Editing a minibinder against a PDZ domain-containing protein from Tenuibacillus multivorans

The binder covered a broad surface of this Tenuibacillus multivorans PDZ domain-containing protein, running from a largely nonpolar face of the N-terminal helix to a patch of aromatic residues and a stretch of strands and loops dotted with positive charges. All structures and binding outcomes described here were computed, and none was measured.

Target sequence: MAFGTYQFMTNLKRVLEDGEDLRPTFWKSWLGFSHSSVRVEKGSKVRGIKEGTPAEKAGIDKGDVITGVNGKQVESFQDLERMITTSEVGEILTLTIDRNGTEGDVRCETVPYPVEYRKKVEW

Starting binder, 93 residues: GRATIIVSKSGKEAELILTIPEGALELDVNLIDSELALVNFYDANTDDWLDTQFFSVPKNAKSAKDIALLIVKKLREKGYDIDVEIRSAGEHN

Predicted structure:
């Protein structure tokens, strides 16, 4: 039986979460984008945006580099993820974004961290 | 096909390359803290963000390479017969 991308992804997720509840209980807030600091000197680059989220509504684009939150410097993936997820739900965050070498601010109101990402993966 | 898994820890990266029957997948594995990583799944052809999940990392994993090797070990323990190449960031061997 040949593996497809979806089937391999599903199998890999099961391997990575092997029987443990991995949800962080203190993560409150989310903006609806994914990001990565891979090959980013400072900040974290937007990789994906979910439809219907504050990130989409605020006009955040793939490729934007997030360099600050509420005036605090973002150094890496960990900084940005922590700053967003530990904020209060409904808090307006001011993101400093470098887009094509031009820096600007974008305001986003946080929403609750998705329940589905908090759950243990069922096999 | 090809799956690329990029593990990042403390500004260092390790890249794990797997041969899969078909398709193209990329995973970004990033540490949240010393024992937990967040994994983002992307379609490598379209760059679409497909999914997110968490991954428990043992305390004794000291580097991105250690984490990548752990992923390989877990895959093999589950019976996956995969061809794997591991590279470190800045060393593309």
């Amino acid at each position: 039986m040949a593996f497809g991308t979806y089937q391999f992804m599903t199998n890999l997720k099961r391997v990575l979460e092997d029987g443990e509840d991995l949800r962080p209980t203190f993560w409150k807030s989310w903006l609806g984008f994914s990001h990565s600091s891979v090959r980013v000197e400072k900040g974290s680059k937007v990789r994906g945006i979910k439809e219907g989220t504050p990130a989409e509504k605020a006009g955040i684009d793939k490729g934007d580099v997030i360099t600050g939150v509420n005036g605090k410097q973002v150094e890496s993936f960990q900084d940005l993820e922590r700053m967003i997820t530990t904020s209060e739900v409904g808090e307006i965050l001011t993101l400093t974004i470098d887009r094509n070498g031009t820096e600007g601010d974008v305001r986003c109101e946080t929403v609750p961290y998705p329940v589905e990402y908090r759950k243990k993966v069922e096999w | 096909g090809r799956a690329t898994i990029i593990v990042s820890k403390s500004g260092k990266e390790a890249e794990l390359i797997l041969t899969i029957p078909e398709g193209a997948l990329e995973l970004d594995v990033n540490l949240i803290d010393s024992e937990l990583a967040l994994v983002n799944f992307y379609d490598a052809n379209t760059d679409d963000w497909l999914d997110t999940q968490f991954f428990s990392v043992p305390k004794n994993a000291k580097s991105a390479k250690d984490i990548a090797l752990l992923i390989v070990k877990k895959l093999r323990e589950k019976g996956y017969d995969i061809d794997v190449e591991i590279r470190s960031a800045g060393e593309h061997n």

At the outset, the binder's third, fourth and fifth strands made most of the contacts, while its helix lay against the target's L12, V15 and L16. In each round, a script edited the best design so far, called the incumbent, and the variant was compared with it. Edited positions always belong to the binder.

Round 1. The edits were P21->E + I71->V. Loop residue P21 had no lasting target contact, and I71, in the helix, rested on target L16. The modelled interface was essentially unchanged, so the starting design remained the incumbent. The binder shifted and V71 met target W123, while E21 stayed clear. Contacts gained and lost in the move may have balanced out.

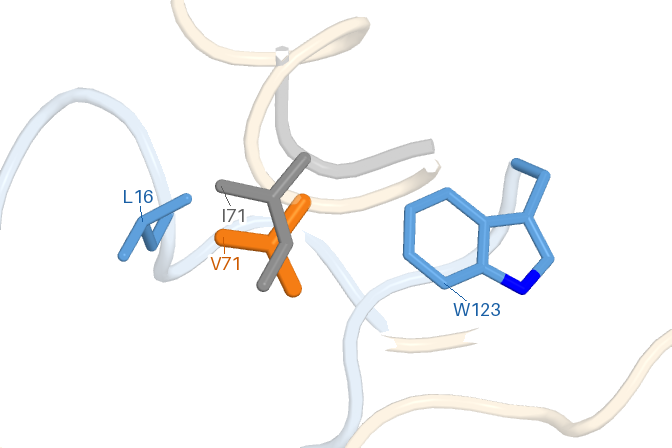
I71->V near target L16 and W123, with the old side chain gray, the new one orange and target residues blue. Dashes in these pictures mark polar contacts in a single prediction; a bond that most other predictions lack is treated as absent in the text.

Round 2. L27->I + W49->F changed a third-strand leucine touching target L12 and a loop tryptophan. W49 lay across target F33, S34, G48, I49 and K50, and its backbone hydrogen-bonded to K50. The modelled interface deteriorated sharply. The variant could not be placed reliably, leaving it unclear whether the smaller ring or the altered branching at position 27 mattered more.

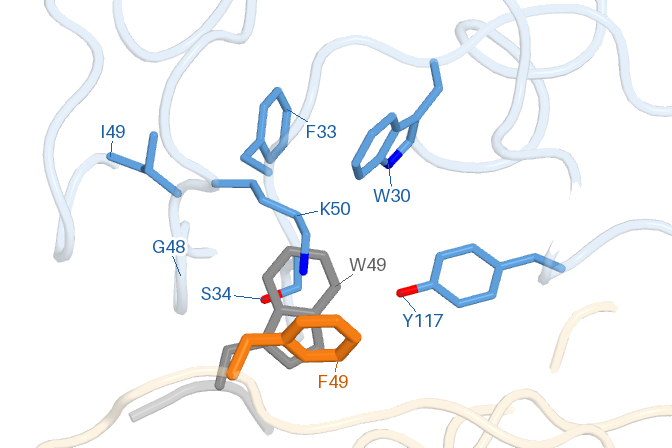
W49->F among target F33, S34, G48, I49 and K50.

Round 3. L31->N + F41->Q replaced a third-strand leucine that grazed target F77 and Q78, and a fourth-strand phenylalanine set against target M9 and K13. A severe deterioration of the modelled interface followed, with no dependable binding position. Glutamine is probably a poor substitute for a ring lying on methionine and the hydrocarbon stem of lysine, though either edit could have contributed.

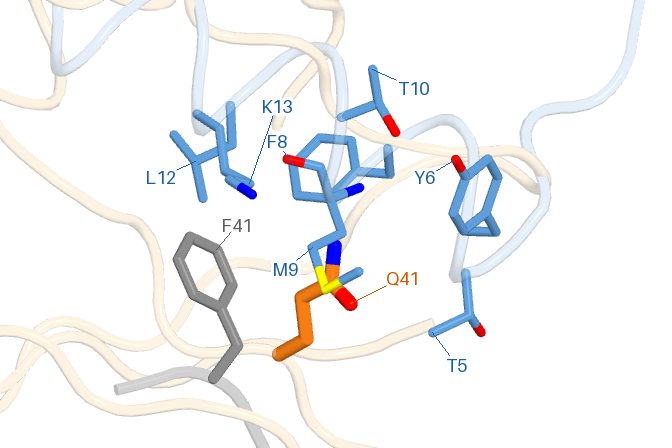
F41->Q near target M9, L12 and K13, with the variant overlaid on the earlier pose.

Round 4. W49->F + H92->S paired the tryptophan lying over target F33, S34 and G48 to K50 with a loop histidine that had no steady contact. The modelled interface deteriorated. F49 kept target S34, G48 and K50 but lost F33, I49 and the backbone hydrogen bond. Since S92 also stayed clear of the target, the smaller ring was the likelier cause. The steeper fall in round 2 suggests that L27->I had added harm of its own.

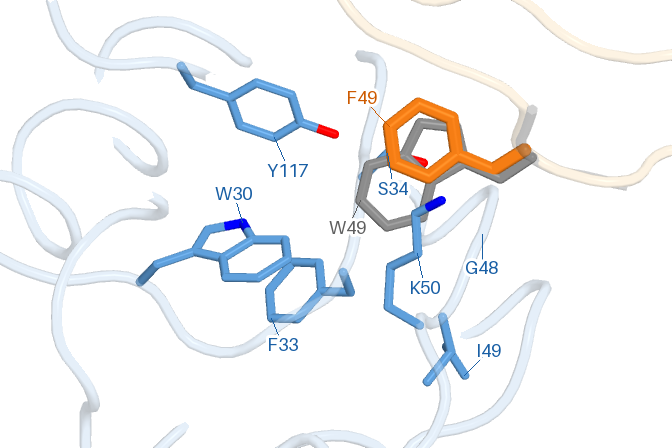
W49->F beside target F33, S34, G48, I49 and K50.

Round 5. N30->P + D33->E both fell in the third strand, where N30 touched target F77 and D33 brushed target Q78. Here the modelled interface deteriorated greatly, and the binder's placement became uncertain. Proline lacks a backbone NH and restricts the chain's geometry, so it may have distorted the strand, although the two edits were not separated.

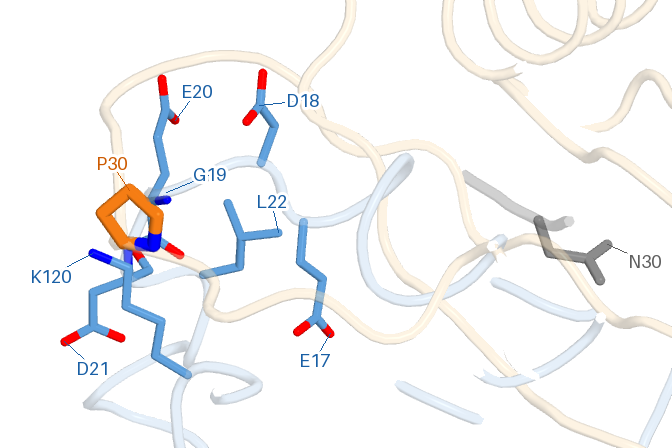
N30->P with target residues E17 to L22 and K120, the variant overlaid on the earlier pose.

Round 6. V39->Q + F41->E altered the fourth strand, where V39 contacted target L16 and F41 contacted target M9 and K13. The result was a large deterioration of the modelled interface, with no credible arrangement of the complex. Glutamate might in principle pair with K13, but burying polar groups against a greasy helix face is costly, which would also fit round 3.

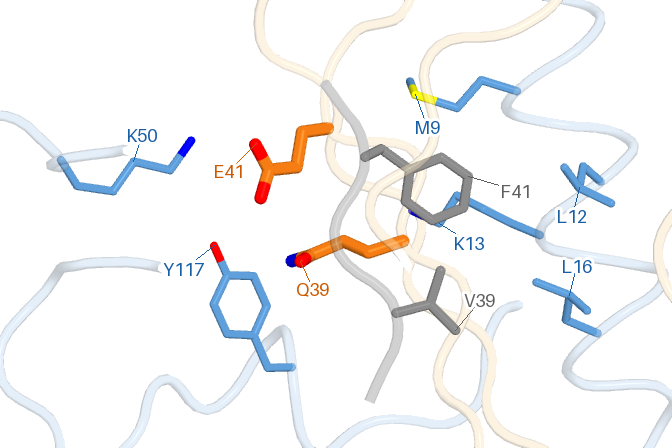
V39->Q + F41->E near target M9, L12, K13 and L16, with the variant overlaid on the earlier pose.

Round 7. N30->F + W49->D changed the asparagine beside target F77 and the tryptophan spread over the patch around target S34 and G48. The modelled interface deteriorated markedly, and the binder moved. F30 still touched F77, but D49 offered only a hydrogen bond to S34, and the binder's I6 and E13 lost target V38. A short, charged side chain probably could not replace the broad indole surface.

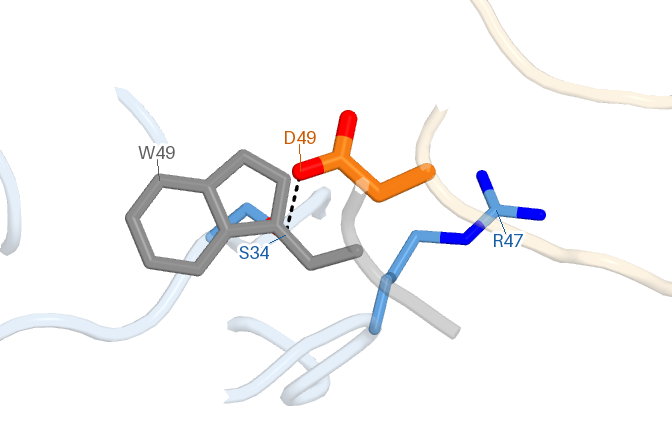
W49->D near target S34 and R47, with the old binder overlaid on the new pose.

Round 8. The edits were S8->L + E26->I. Loop residue S8 skimmed target V38, and E26, in the third strand, formed a salt bridge with target R47. The modelled interface improved, and this variant became the incumbent. L8 settled against V38, while I26 only brushed R47. The binder also shifted, bringing its E22 against target F8 and its L31 backbone into a hydrogen bond with target Q78. Isoleucine favors strands and may have supported this fit, but neither edit could be credited alone.

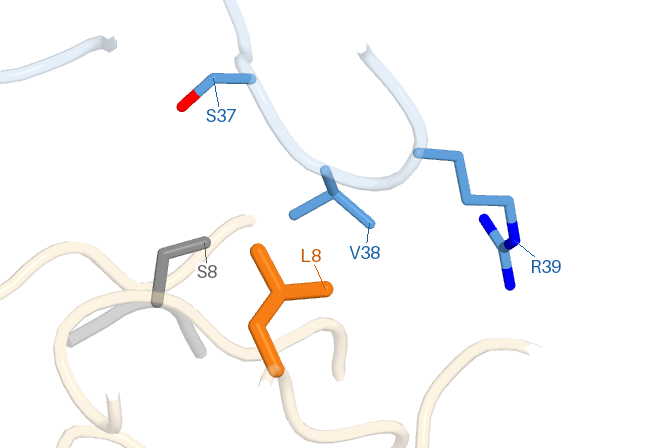
S8->L near target S37, V38 and R39, with the old binder overlaid on the new pose.

Round 9. W49->S + L70->E came next. In the new incumbent, W49 also reached target W30, G32 and Y117, while the helix residue L70 leaned on target W123. The modelled interface deteriorated badly, and no trustworthy pose emerged. Both edits swapped nonpolar bulk for polar groups, plausibly weakening two separate patches at once.

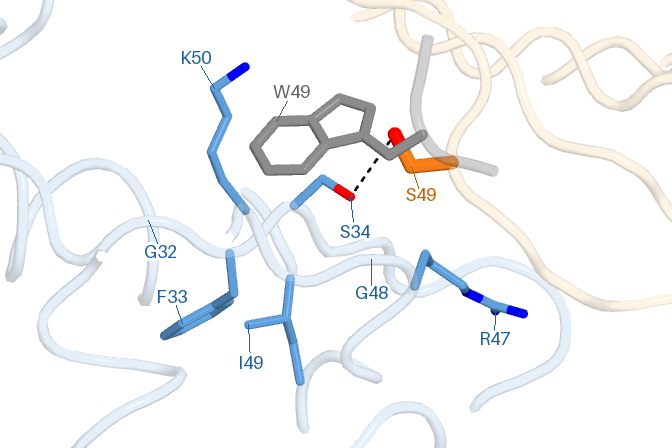
W49->S among target G32, F33, S34, G48, I49 and K50.

Round 10. W49->H + L50->K changed the tryptophan in its patch around target F33 and G48, along with the fifth-strand leucine that lay on target T5 and M9. Deterioration of the modelled interface was substantial. H49 hydrogen-bonded to target K50 and still touched S34 and Y117, but it lost W30, G32, F33, G48 and I49. The lysine at binder position 50 made no lasting contact. Polar bonding apparently did not compensate for the lost nonpolar coverage.

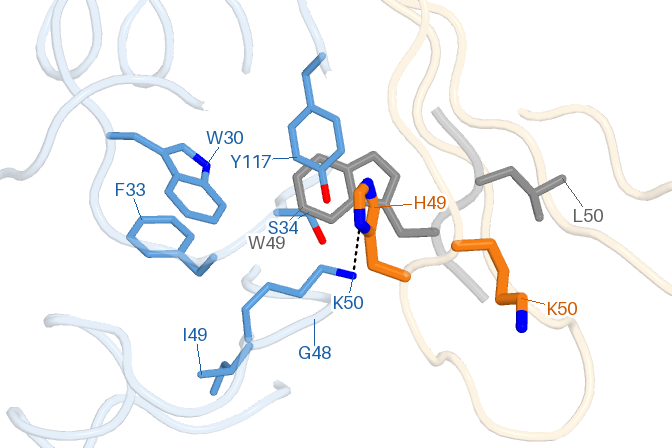
W49->H, made with L50->K, near target W30, F33, S34, K50 and Y117.

Round 11. W49->F + F54->Y edited the tryptophan over target F33 and G48 together with a fifth-strand ring. F54 sat among target W27, Y113, Y117 and K120, and its backbone paired with that of target V121. The modelled interface deteriorated steeply, leaving the binder without a reliable position. W49->F had cost less in round 4, so the added hydroxyl may have suited this aromatic pocket poorly, though that earlier round had a different incumbent.

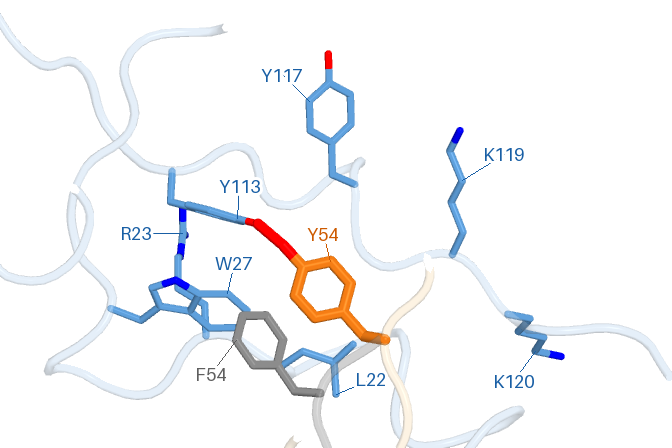
F54->Y among target W27, Y113, Y117 and K120.

Round 12. L8->S + I32->M restored the original serine beside target V38 and replaced a third-strand isoleucine touching target W27 and F77. With this pair the modelled interface improved, giving a new incumbent that also retained I26. S8 still contacted V38. M32 kept W27 and F77, extended to target Q78, E81 and R82, and made a backbone hydrogen bond to R82. Methionine's longer, flexible chain is a plausible explanation, although it was not tested alone.

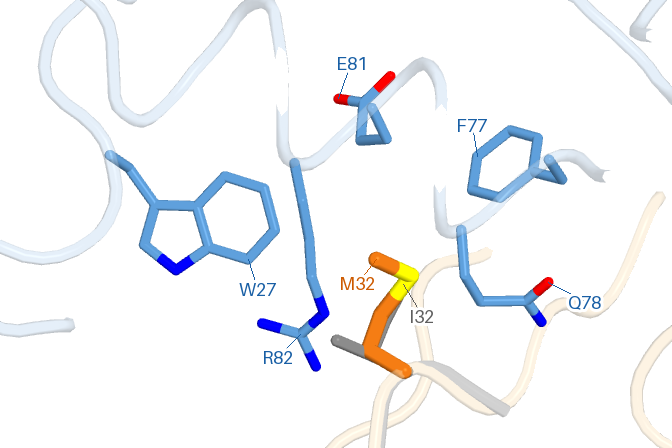
I32->M beside target W27, F77, Q78, E81 and R82.

Round 13. In L31->R + L75->F, the first residue hydrogen-bonded to target Q78 through its backbone, and the second, in the helix, contacted target F8 and L12. The modelled interface held level, and the incumbent stayed. R31 kept the bond, which needs no particular side chain. F75 retained L12 and traded F8 for target V15, apparently an even exchange.

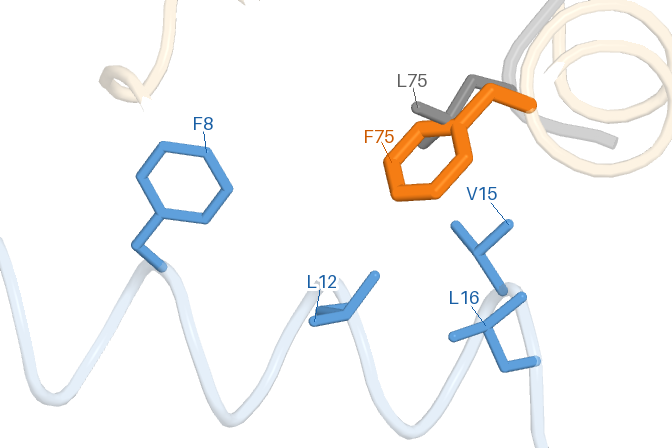
L75->F near target F8, L12, V15 and L16.

Round 14. I26->E + Q53->M changed the isoleucine grazing target R47 and a fifth-strand glutamine that touched target V121 and hydrogen-bonded to the backbone of target K119. There was no clear change in the modelled interface, and neither edit was kept. E26 regained its salt bridge to R47, but the binder's E15 lost its own, so one acid may simply have replaced another. M53 lay against target K13 and E17 instead of its former partners.

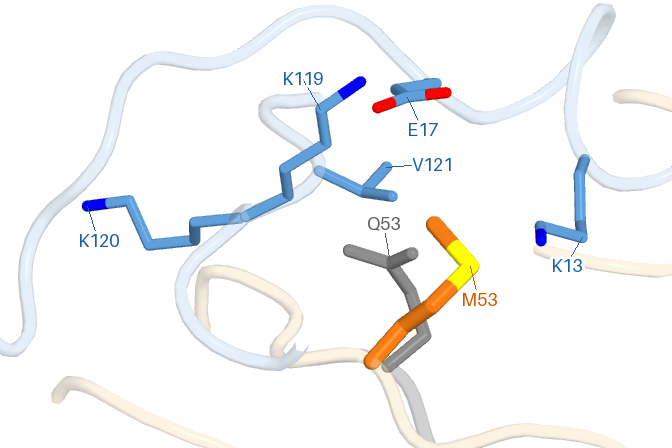
Q53->M with target K13, E17, K119 and V121.

Round 15. A14->I + I20->K both lay in the second strand, with A14 just reaching target V38 and I20 resting on target F8. The modelled interface deteriorated. I14 gained little contact, and K20 still touched F8, but the binder lost the E22 contact with F8 and the D28 salt bridge to target R47. Lysine may have been a poorer neighbor for the aromatic ring, though the contacts did not single out a cause.

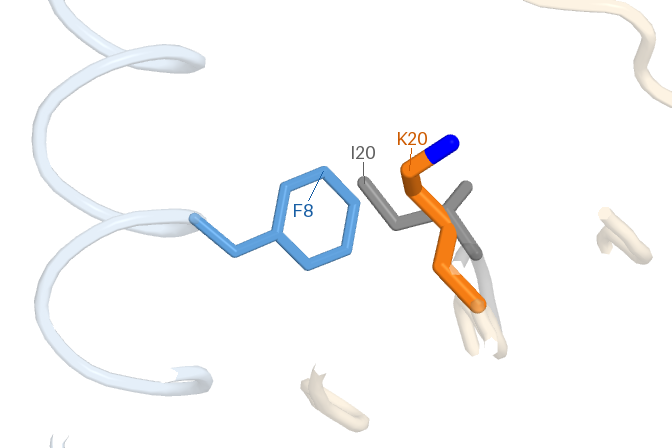
I20->K beside target F8.

Round 16. I6->N + L27->D replaced two strand residues with only marginal contacts, I6 with target V38 and R39, and L27 with target L12. The modelled interface deteriorated heavily. In a shifted pose, N6 touched V38, D27 had no steady partner, and the binder's R87 came close to the like-charged target R39. The original nonpolar residues may have mattered more for supporting the binder's sheet than for touching the target.

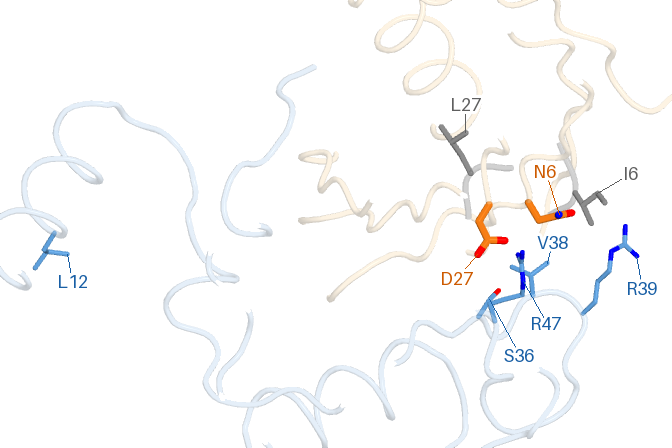
I6->N + L27->D with target L12, V38, R39 and R47.

Round 17. D51->E + K74->F altered a fifth-strand aspartate that touched target M9 and formed a salt bridge with target K13, plus a helix lysine lying against target L16 and W123. The modelled interface neither improved nor deteriorated appreciably, so the incumbent stood. E51 preserved both interactions, suggesting that either acid could reach K13. F74 kept L16 and exchanged W123 for target L12 and V15.

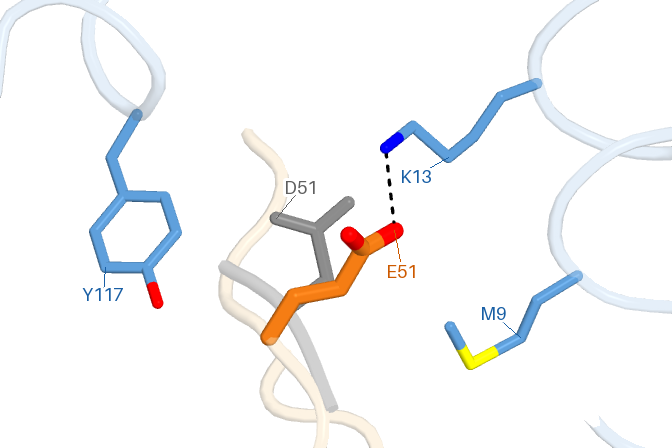
D51->E near target M9, K13 and Y117.

Round 18. I26->L + S56->M changed the isoleucine skimming target R47 and a fifth-strand serine running alongside target K120 to W123. Besides its backbone bonds, S56 hydrogen-bonded to target E122 and the backbone of target V121. The modelled interface deteriorated. M56 kept the backbone bonds but lost those of the hydroxyl. L26 pressed closer to R47, while the binder's D28 lost its salt bridge there. Either loss could have contributed.

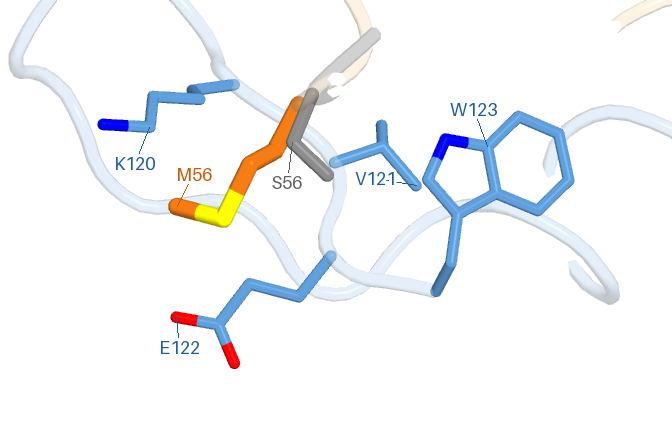
S56->M alongside target K120, V121, E122 and W123.

The best design overall came from round 12. With position 8 back to serine, it differed from the start only by E26->I + I32->M, yet its modelled interface was greatly improved and was predicted with confidence.

Final binder: GRATIIVSKSGKEAELILTIPEGALILDVNLMDSELALVNFYDANTDDWLDTQFFSVPKNAKSAKDIALLIVKKLREKGYDIDVEIRSAGEHN

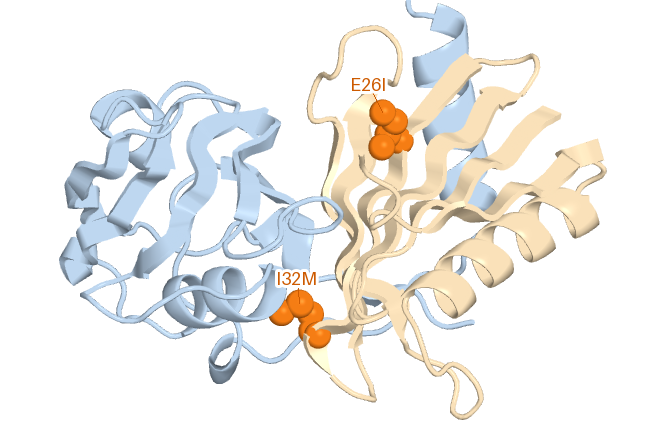
The final complex, with the target pale blue, the binder pale orange and side chains that differ from the start as orange spheres.

The predictions favored broad nonpolar coverage of this target. Tryptophan at binder position 49 had the strongest support: it covered the patch around target W30, F33, S34, G48 and K50, and every variant that replaced it fared worse. Phenylalanine at 54 occupied the pocket among target W27, Y113 and Y117, and methionine at 32 reached from target W27 and F77 to R82. The target's N-terminal helix appeared to want nonpolar partners at binder positions 20, 41 and 50.

Around those contacts, the favored design kept acids at binder positions 15, 28 and 47 near target R47, an aspartate at 51 facing target K13 (glutamate also served), and serine at 56, where the fifth strand paired with the target's C-terminal end. Isoleucine at 26 was carried forward, though its own contribution remained uncertain, and positions 31, 53, 74 and 75 appeared more tolerant. Because edits always came in pairs, the cautions are inferences too. The predictions argued against shrinking W49, adding a hydroxyl at 54, putting proline at 30, or making the nonpolar strand positions 6, 20, 27, 39, 41 and 50 polar or charged.